The starting design was a 120-residue nanobody (VHH) modelled against a haloacid dehalogenase, with all three CDR loops and part of its framework touching the enzyme.

Target sequence: MSSPLCLLFDSDGTLVDSEILLAQVMAEVLPSFGLPFTAEQYMEEFRGVRFLTIVLTLEERHDALDDERRQHLEQQMRRRMEERMREELQAIAGMAEALDVLGVHPKAVVSNGPERKIRCAMESTGLGRHFGDNLFSAYSLGVWKPDPALYLIAAESMGHAPEHCVVIDDAAVGVAAGLEAGMQVIHLNHFPDTEMTPEGAIAIHHASELPAAIARLAQGSPVTA

Starting nanobody: EVQLVESGGGLVQPGGSLRLSCTTSTSISLLDFVGWYRQAPGKQRELVASIDYDGETEYADSMKGRFTISRDNARNTVFLEMNNLTTEDTAVYYCNANRDIYSKSADFYWGQGTQVTVSS

Residues are numbered sequentially along each chain, without an antibody numbering scheme. All structures and outcomes here were computed, and none was confirmed by experiment.

CDR1 lay along the target helix bearing Gln71 and Arg78, while acidic side chains in CDR2 paired with target Arg116. CDR3 reached the farthest, placing Tyr102 against target Met81 and Met85, Lys104 beside target Asp170, and Asp107 beside target Arg50. The binder's Phe33 and Tyr37 met target Tyr139, and its Phe108 and Trp110 met target Trp144.

## Variant 1: L30Y+D54E+D107S

L30Y+D54E+D107S ranked level with the starting design and was set aside. Tyr30 kept the leucine's contact with target Gln71 and added hydrogen bonds to target Asp67 and Arg78. Glu54 escaped the like charge of target Glu82 but lost the salt bridge to target Arg116, while Ser107 gave up a salt bridge and packing with target Arg50. Gains and losses may have cancelled, or each may have mattered little.

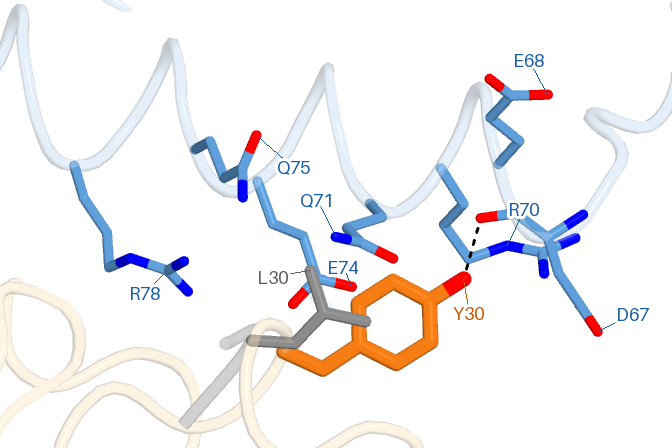
L30Y, with the old side chain in gray, the new one in orange, and target residues including Asp67, Gln71 and Arg78 in blue. These views use one predicted model apiece and draw its polar contacts as dashes; the discussion ignores those that don't recur across predictions.

## Variant 2: F33L+R99Y+Y109W

F33L+R99Y+Y109W was predicted to be harmless but no better than the start, and was not kept. Tyr99 traded the arginine's salt bridge with target Glu74 for a hydrogen bond, and laid its ring against target Phe51 and Leu52. Leu33 stayed on target Tyr139 and also reached Pro114, while position 109 made no lasting contact with either side chain. The whole nanobody shifted as well, so the extra contacts are hard to assign to individual substitutions.

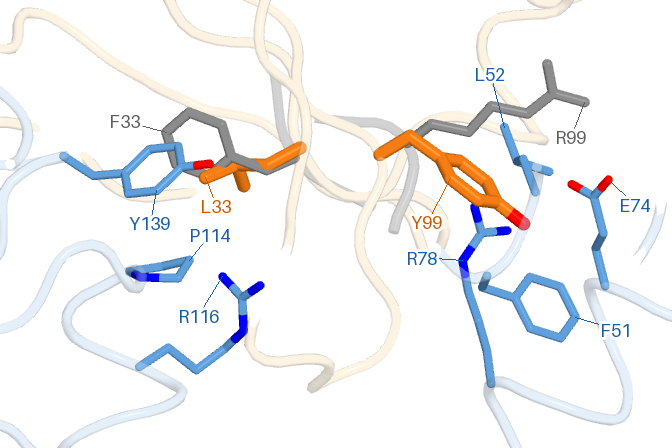
R99Y and F33L with target residues including Phe51, Leu52, Glu74, Pro114 and Tyr139.

## Variant 3: S29Y

S29Y scored about the same as the start, which remained the best design so far. Both serine and tyrosine hydrogen-bonded to target Arg78 through their backbone. Such a bond needs no particular side chain, which may explain why adding a ring made so little difference.

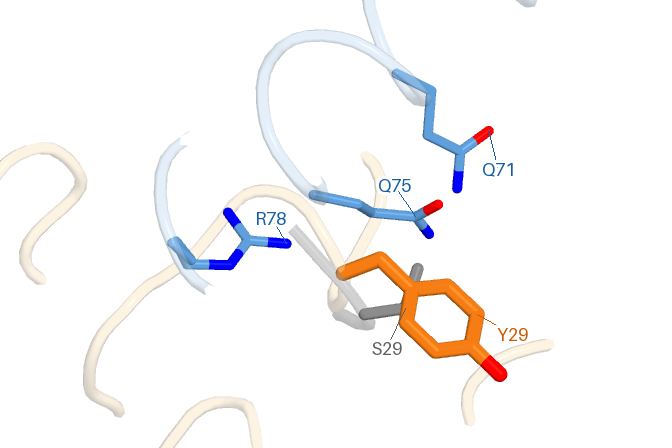
S29Y beside target Gln71, Gln75 and Arg78.

## Variant 4: L31P

L31P left the ranking essentially unchanged and was not carried forward. Neither leucine nor proline held a consistent contact with the target. Proline restricts the backbone, and the modelled nanobody did settle differently, but at no evident gain or cost.

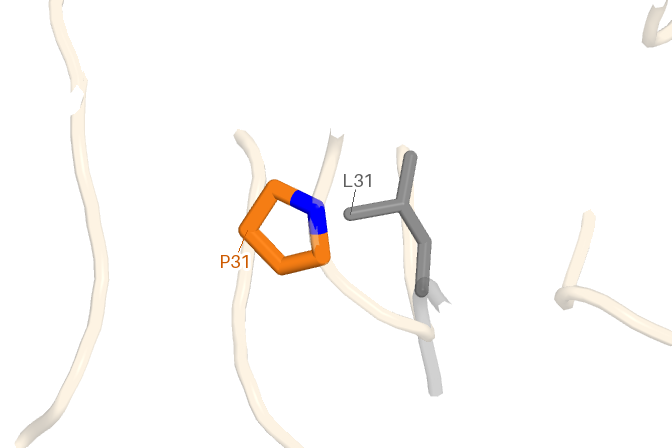
L31P, with no target residue near enough to be drawn.

## Variant 5: Y53W

Y53W outperformed the start in silico and became the best design so far. In CDR2, Tyr53 had rested against target Arg78 and hydrogen-bonded to target Glu82. Tryptophan kept the first contact and lost the second. Its broad, electron-rich ring is a good partner for arginine, so a better fit against Arg78 plausibly outweighed the missing hydrogen bond.

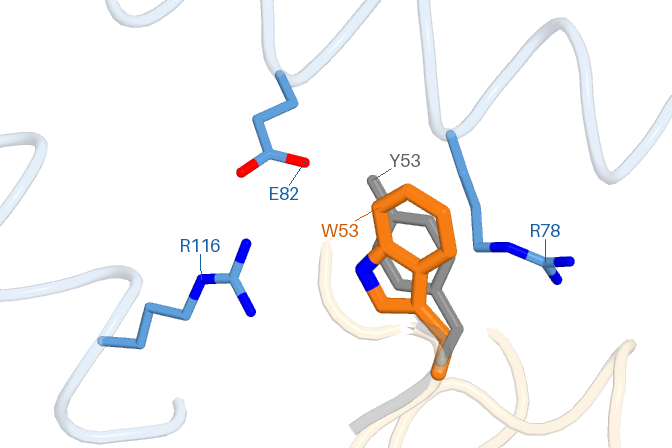
Y53W with target Arg78, Glu82 and Arg116.

## Variant 6: Y102F

Added to Y53W, Y102F ranked better and was kept. In the preceding design, this CDR3 tyrosine had leaned on target Met81. Phenylalanine nestled among target Leu22, Phe51, Met77, Arg78 and Met81, a largely hydrophobic pocket. Burying a hydroxyl without a partner is costly, so removing it probably let the ring sit more snugly. Nearby, binder Asp100 gained contacts with target Leu52, and binder Ser103 came against target Arg50 as Asp107 lost its packing there.

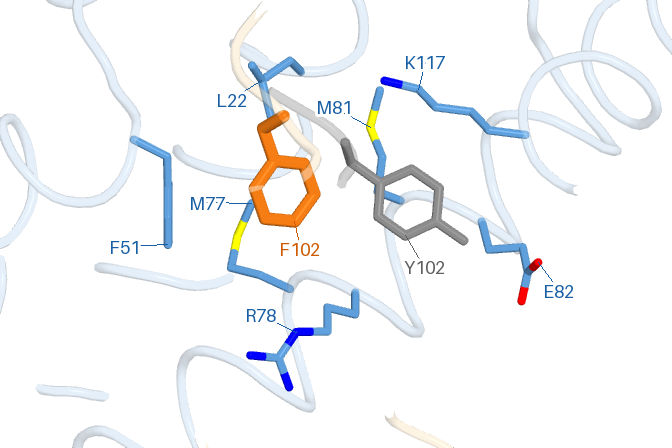
Y102F among target residues including Leu22, Phe51, Met77, Arg78 and Met81.

## Variant 7: L30Y+K104M+F108M

L30Y+K104M+F108M scored on a par with the best design so far, Y53W+Y102F, and was dropped. Tyr30 extended the leucine's reach to target Asp67, Arg70 and Glu74, and Met108 touched target Tyr139 as well as Trp144. Met104, however, lost the lysine's salt bridge to target Asp170 and its hydrogen bonds to target Asp12 and Asn112. The added packing may have offset those polar losses.

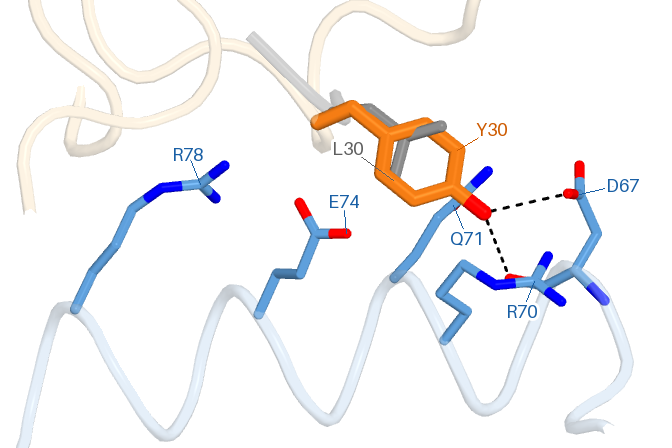
L30Y alongside target Asp67, Arg70, Gln71, Glu74 and Arg78.

## Variant 8: L31S+D52N+D54E

L31S+D52N+D54E underperformed the best design so far in silico and was discarded. Binder Asp52 and Asp54 had each formed a salt bridge with target Arg116. Neutral Asn52 only grazed that arginine, and the longer Glu54 ended up near the like charge of target Glu82. Position 31 stayed peripheral, while CDR3 lost its contacts with target Leu52. Losing both salt bridges and adding repulsion is a likely cause, though the three substitutions were not separated.

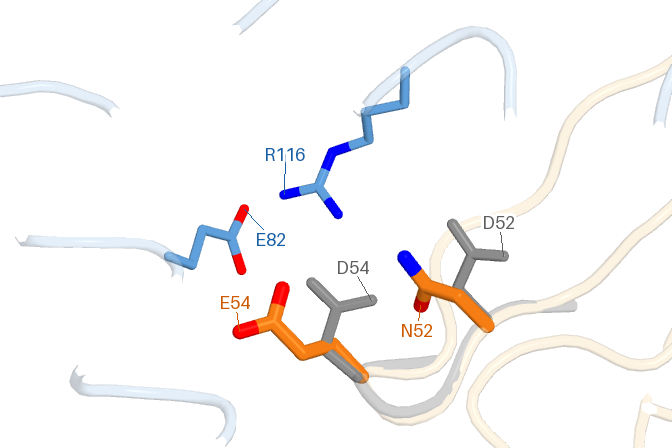
D54E and D52N with target Glu82 and Arg116.

## Variant 9: D52L

On its own, D52L was predicted to be harmless, ranking alongside the best design so far without replacing it. Leucine exchanged the salt bridge to target Arg116 for nonpolar contact with the same residue. The charge at binder position 52 therefore seemed dispensable, at least with Asp54 still present and a replacement able to lie against the arginine.

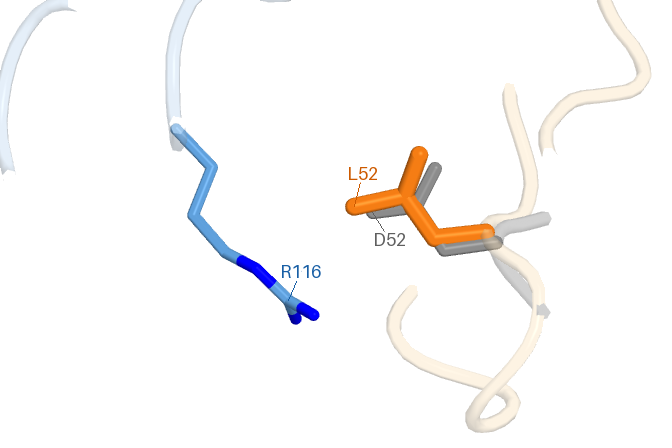
D52L next to target Arg116.

## Variant 10: I101E

I101E scored neither clearly above nor below the best design so far and was left out. In CDR3, Ile101 had hydrogen-bonded to target Lys117 through its backbone, whereas glutamate lay against that lysine and formed a salt bridge. Charged groups must shed water to pair up, and that cost may have consumed the benefit.

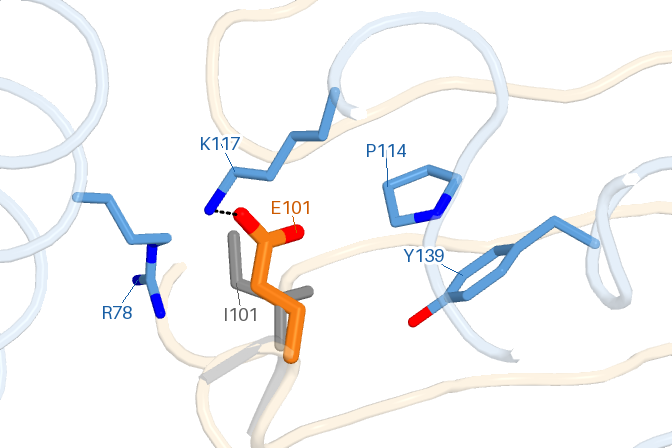
I101E with target Arg78, Pro114, Lys117 and Tyr139.

## Variant 11: L30M+R99Y+F102V

L30M+R99Y+F102V ranked worse than Y53W+Y102F, which stayed in place. Of the pocket residues that had surrounded Phe102, the smaller valine reached only target Leu22. Met30 broadened its contact with the target helix, Tyr99 replaced the salt bridge to target Glu74 with a hydrogen bond, and binder Ile101 moved against target Phe51 and Arg78. An underfilled pocket is the most plausible explanation, particularly as R99Y had appeared in a neutral variant, but F102V was not tested alone.

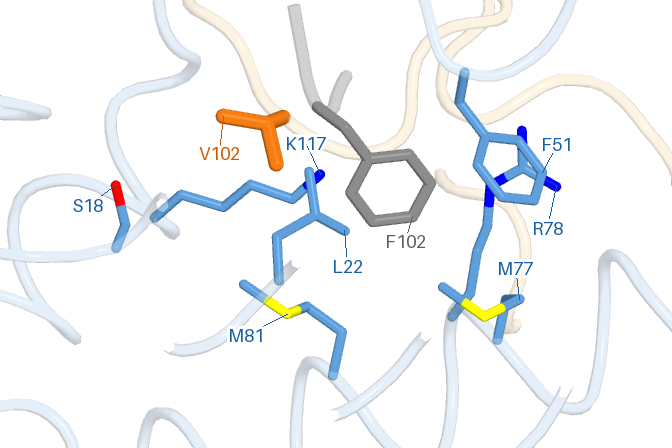
F102V amid target residues including Leu22, Phe51, Met77 and Met81.

## Variant 12: D107Q

With D107Q, the design ranked about even with the best so far, and the aspartate was retained. Glutamine lost the salt bridge to target Arg50 and only brushed that residue and target Leu52. Binder Asp100 also lost its hydrogen bond to the target's Leu52 backbone. Neither interaction appeared to carry much weight.

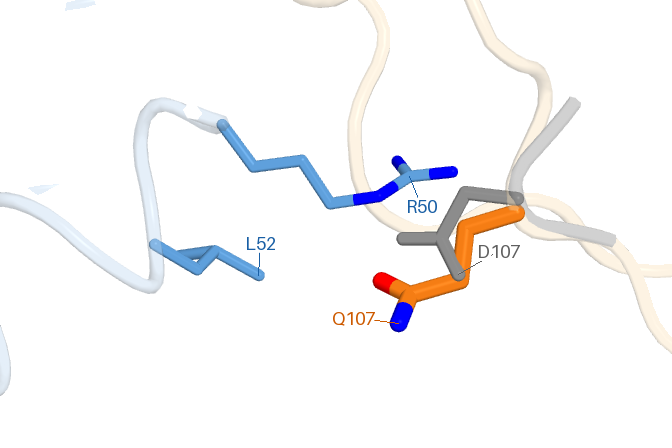
D107Q near target Arg50 and Leu52.

## Variant 13: L30S+S105I+A106P

L30S+S105I+A106P scored above the best design so far, and all three substitutions were carried forward. Ser105 had only skimmed target Val173, whereas isoleucine lay against target Arg50. Pro106 kept the alanine's contact with target Trp144 and gained a backbone hydrogen bond to Arg50. Meanwhile, Ser30 gave up the leucine's hold on target Gln71 and Arg78, and binder Asp100 let go of target Leu52.

Proline may have steadied CDR3 in a shape that suited Arg50, with isoleucine supplying nonpolar surface along the arginine's side chain. Because the substitutions arrived together, the credit belongs to the set.

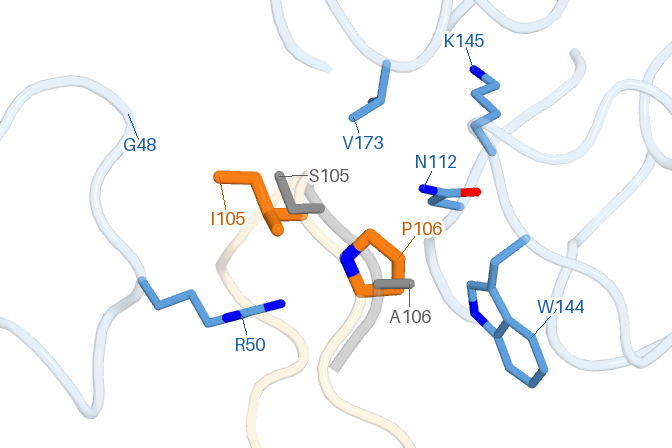
A106P and S105I with target residues including Arg50, Trp144 and Val173.

## Variant 14: K104R

K104R was predicted to be neutral relative to the new best design and was not adopted. Like lysine, arginine formed salt bridges with target Asp10 and Asp170 and hydrogen bonds with target Asp12 and Asn112, losing only the contact with target Ala171. This acidic site seemed to accept either positive side chain.

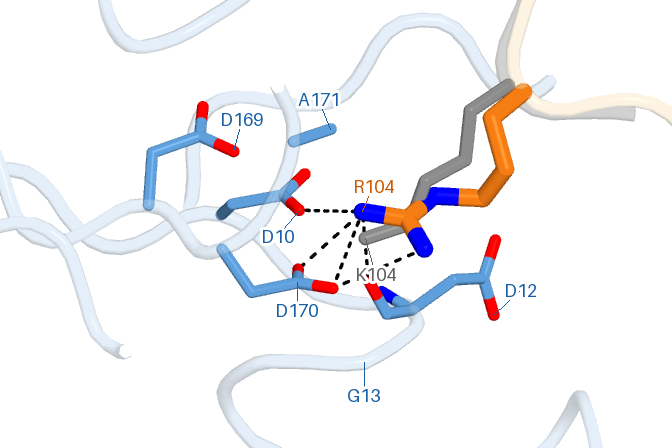
K104R among target residues including Asp10, Asp12, Asp170 and Ala171.

## Variant 15: S29L+E56Y+I101E

S29L+E56Y+I101E roughly matched the best design so far in silico and was set aside. Ser29 and Glu56 had made only glancing contacts. Leu29 formed a backbone hydrogen bond to target Arg78, Tyr56 rested on target Arg116, and binder Ser30 gained a hydrogen bond to target Glu74. Glu101 lost the backbone bond to target Lys117 and this time formed no salt bridge, suggesting that the pairing depended on its surroundings.

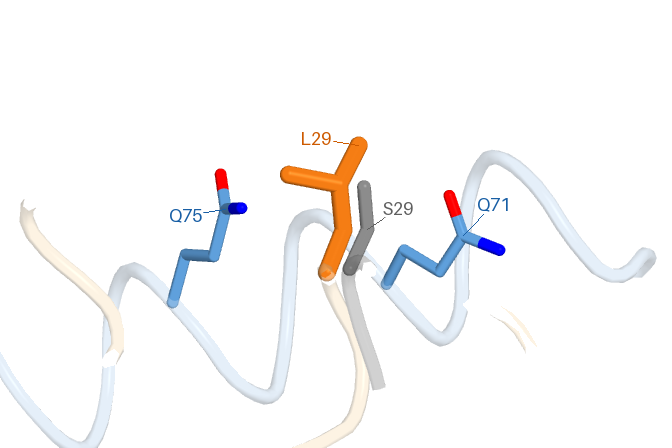
S29L, one of this variant's substitutions, beside target Gln71 and Gln75.

## Variant 16: S29L

S29L alone ranked about the same as the best design so far and was not kept. The serine's loose contacts with the target helix again gave way to a backbone hydrogen bond to target Arg78, while binder Arg99 slipped off target Leu52. As with tyrosine earlier, a larger side chain here apparently found nothing useful to grip.

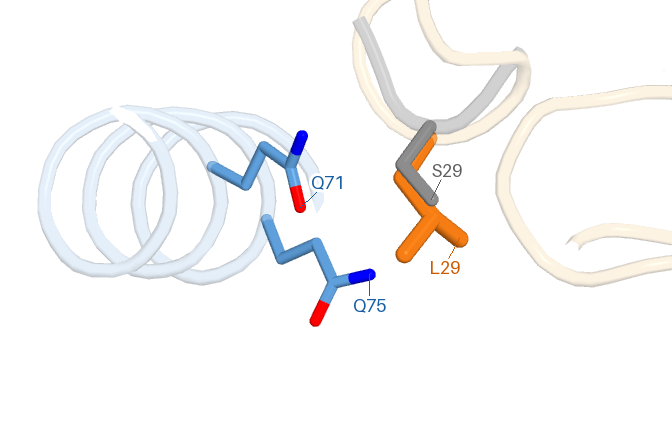
S29L with target Gln71 and Gln75.

## The final design and what the target favors

The best design overall was variant 13, which carried L30S+Y53W+Y102F+S105I+A106P. It ranked far better than the start, and its interface was predicted with confidence.

Final nanobody: EVQLVESGGGLVQPGGSLRLSCTTSTSISSLDFVGWYRQAPGKQRELVASIDWDGETEYADSMKGRFTISRDNARNTVFLEMNNLTTEDTAVYYCNANRDIFSKIPDFYWGQGTQVTVSS

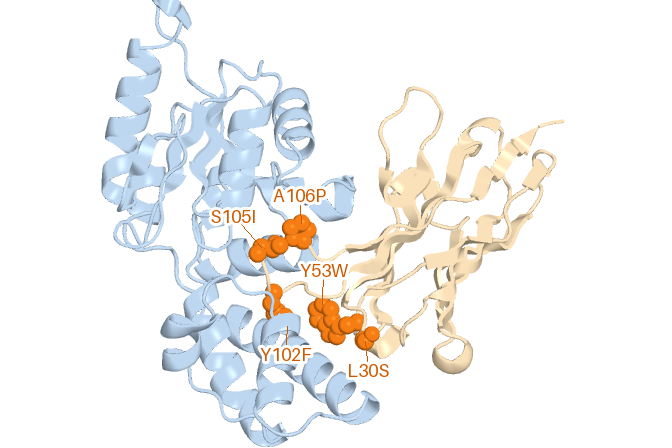
The whole final complex, with the target in pale blue, the binder in pale orange and the side chains that differ from the start as orange spheres.

The clearest predicted preferences were for two aromatic binder residues: phenylalanine at 102, filling the pocket lined by target Leu22, Phe51, Met77 and Met81, and tryptophan at 53, against target Arg78. Each helped as a single substitution. The predictions also favored Ile105 and Pro106 beside target Arg50 and Trp144, as a package with Ser30.

Around these, the modelled interface kept a positive side chain at binder position 104 facing target Asp10 and Asp170, and CDR2 aspartates facing target Arg116, though Asp52 could give way to leucine. Binder Phe33, Tyr37, Phe108 and Trp110 covered target Tyr139 and Trp144, but their individual worth was not isolated. Bulk at position 29 and an extra salt bridge at 101 brought no predicted gain, and the salt bridge at 107 was expendable.

The predictions thus favor well-fitted rings and nonpolar contact, supported by complementary charges. They argue against a hydroxyl on the ring at 102 and, less certainly, against a small side chain there or the loss of both CDR2 salt bridges with an acid left beside target Glu82.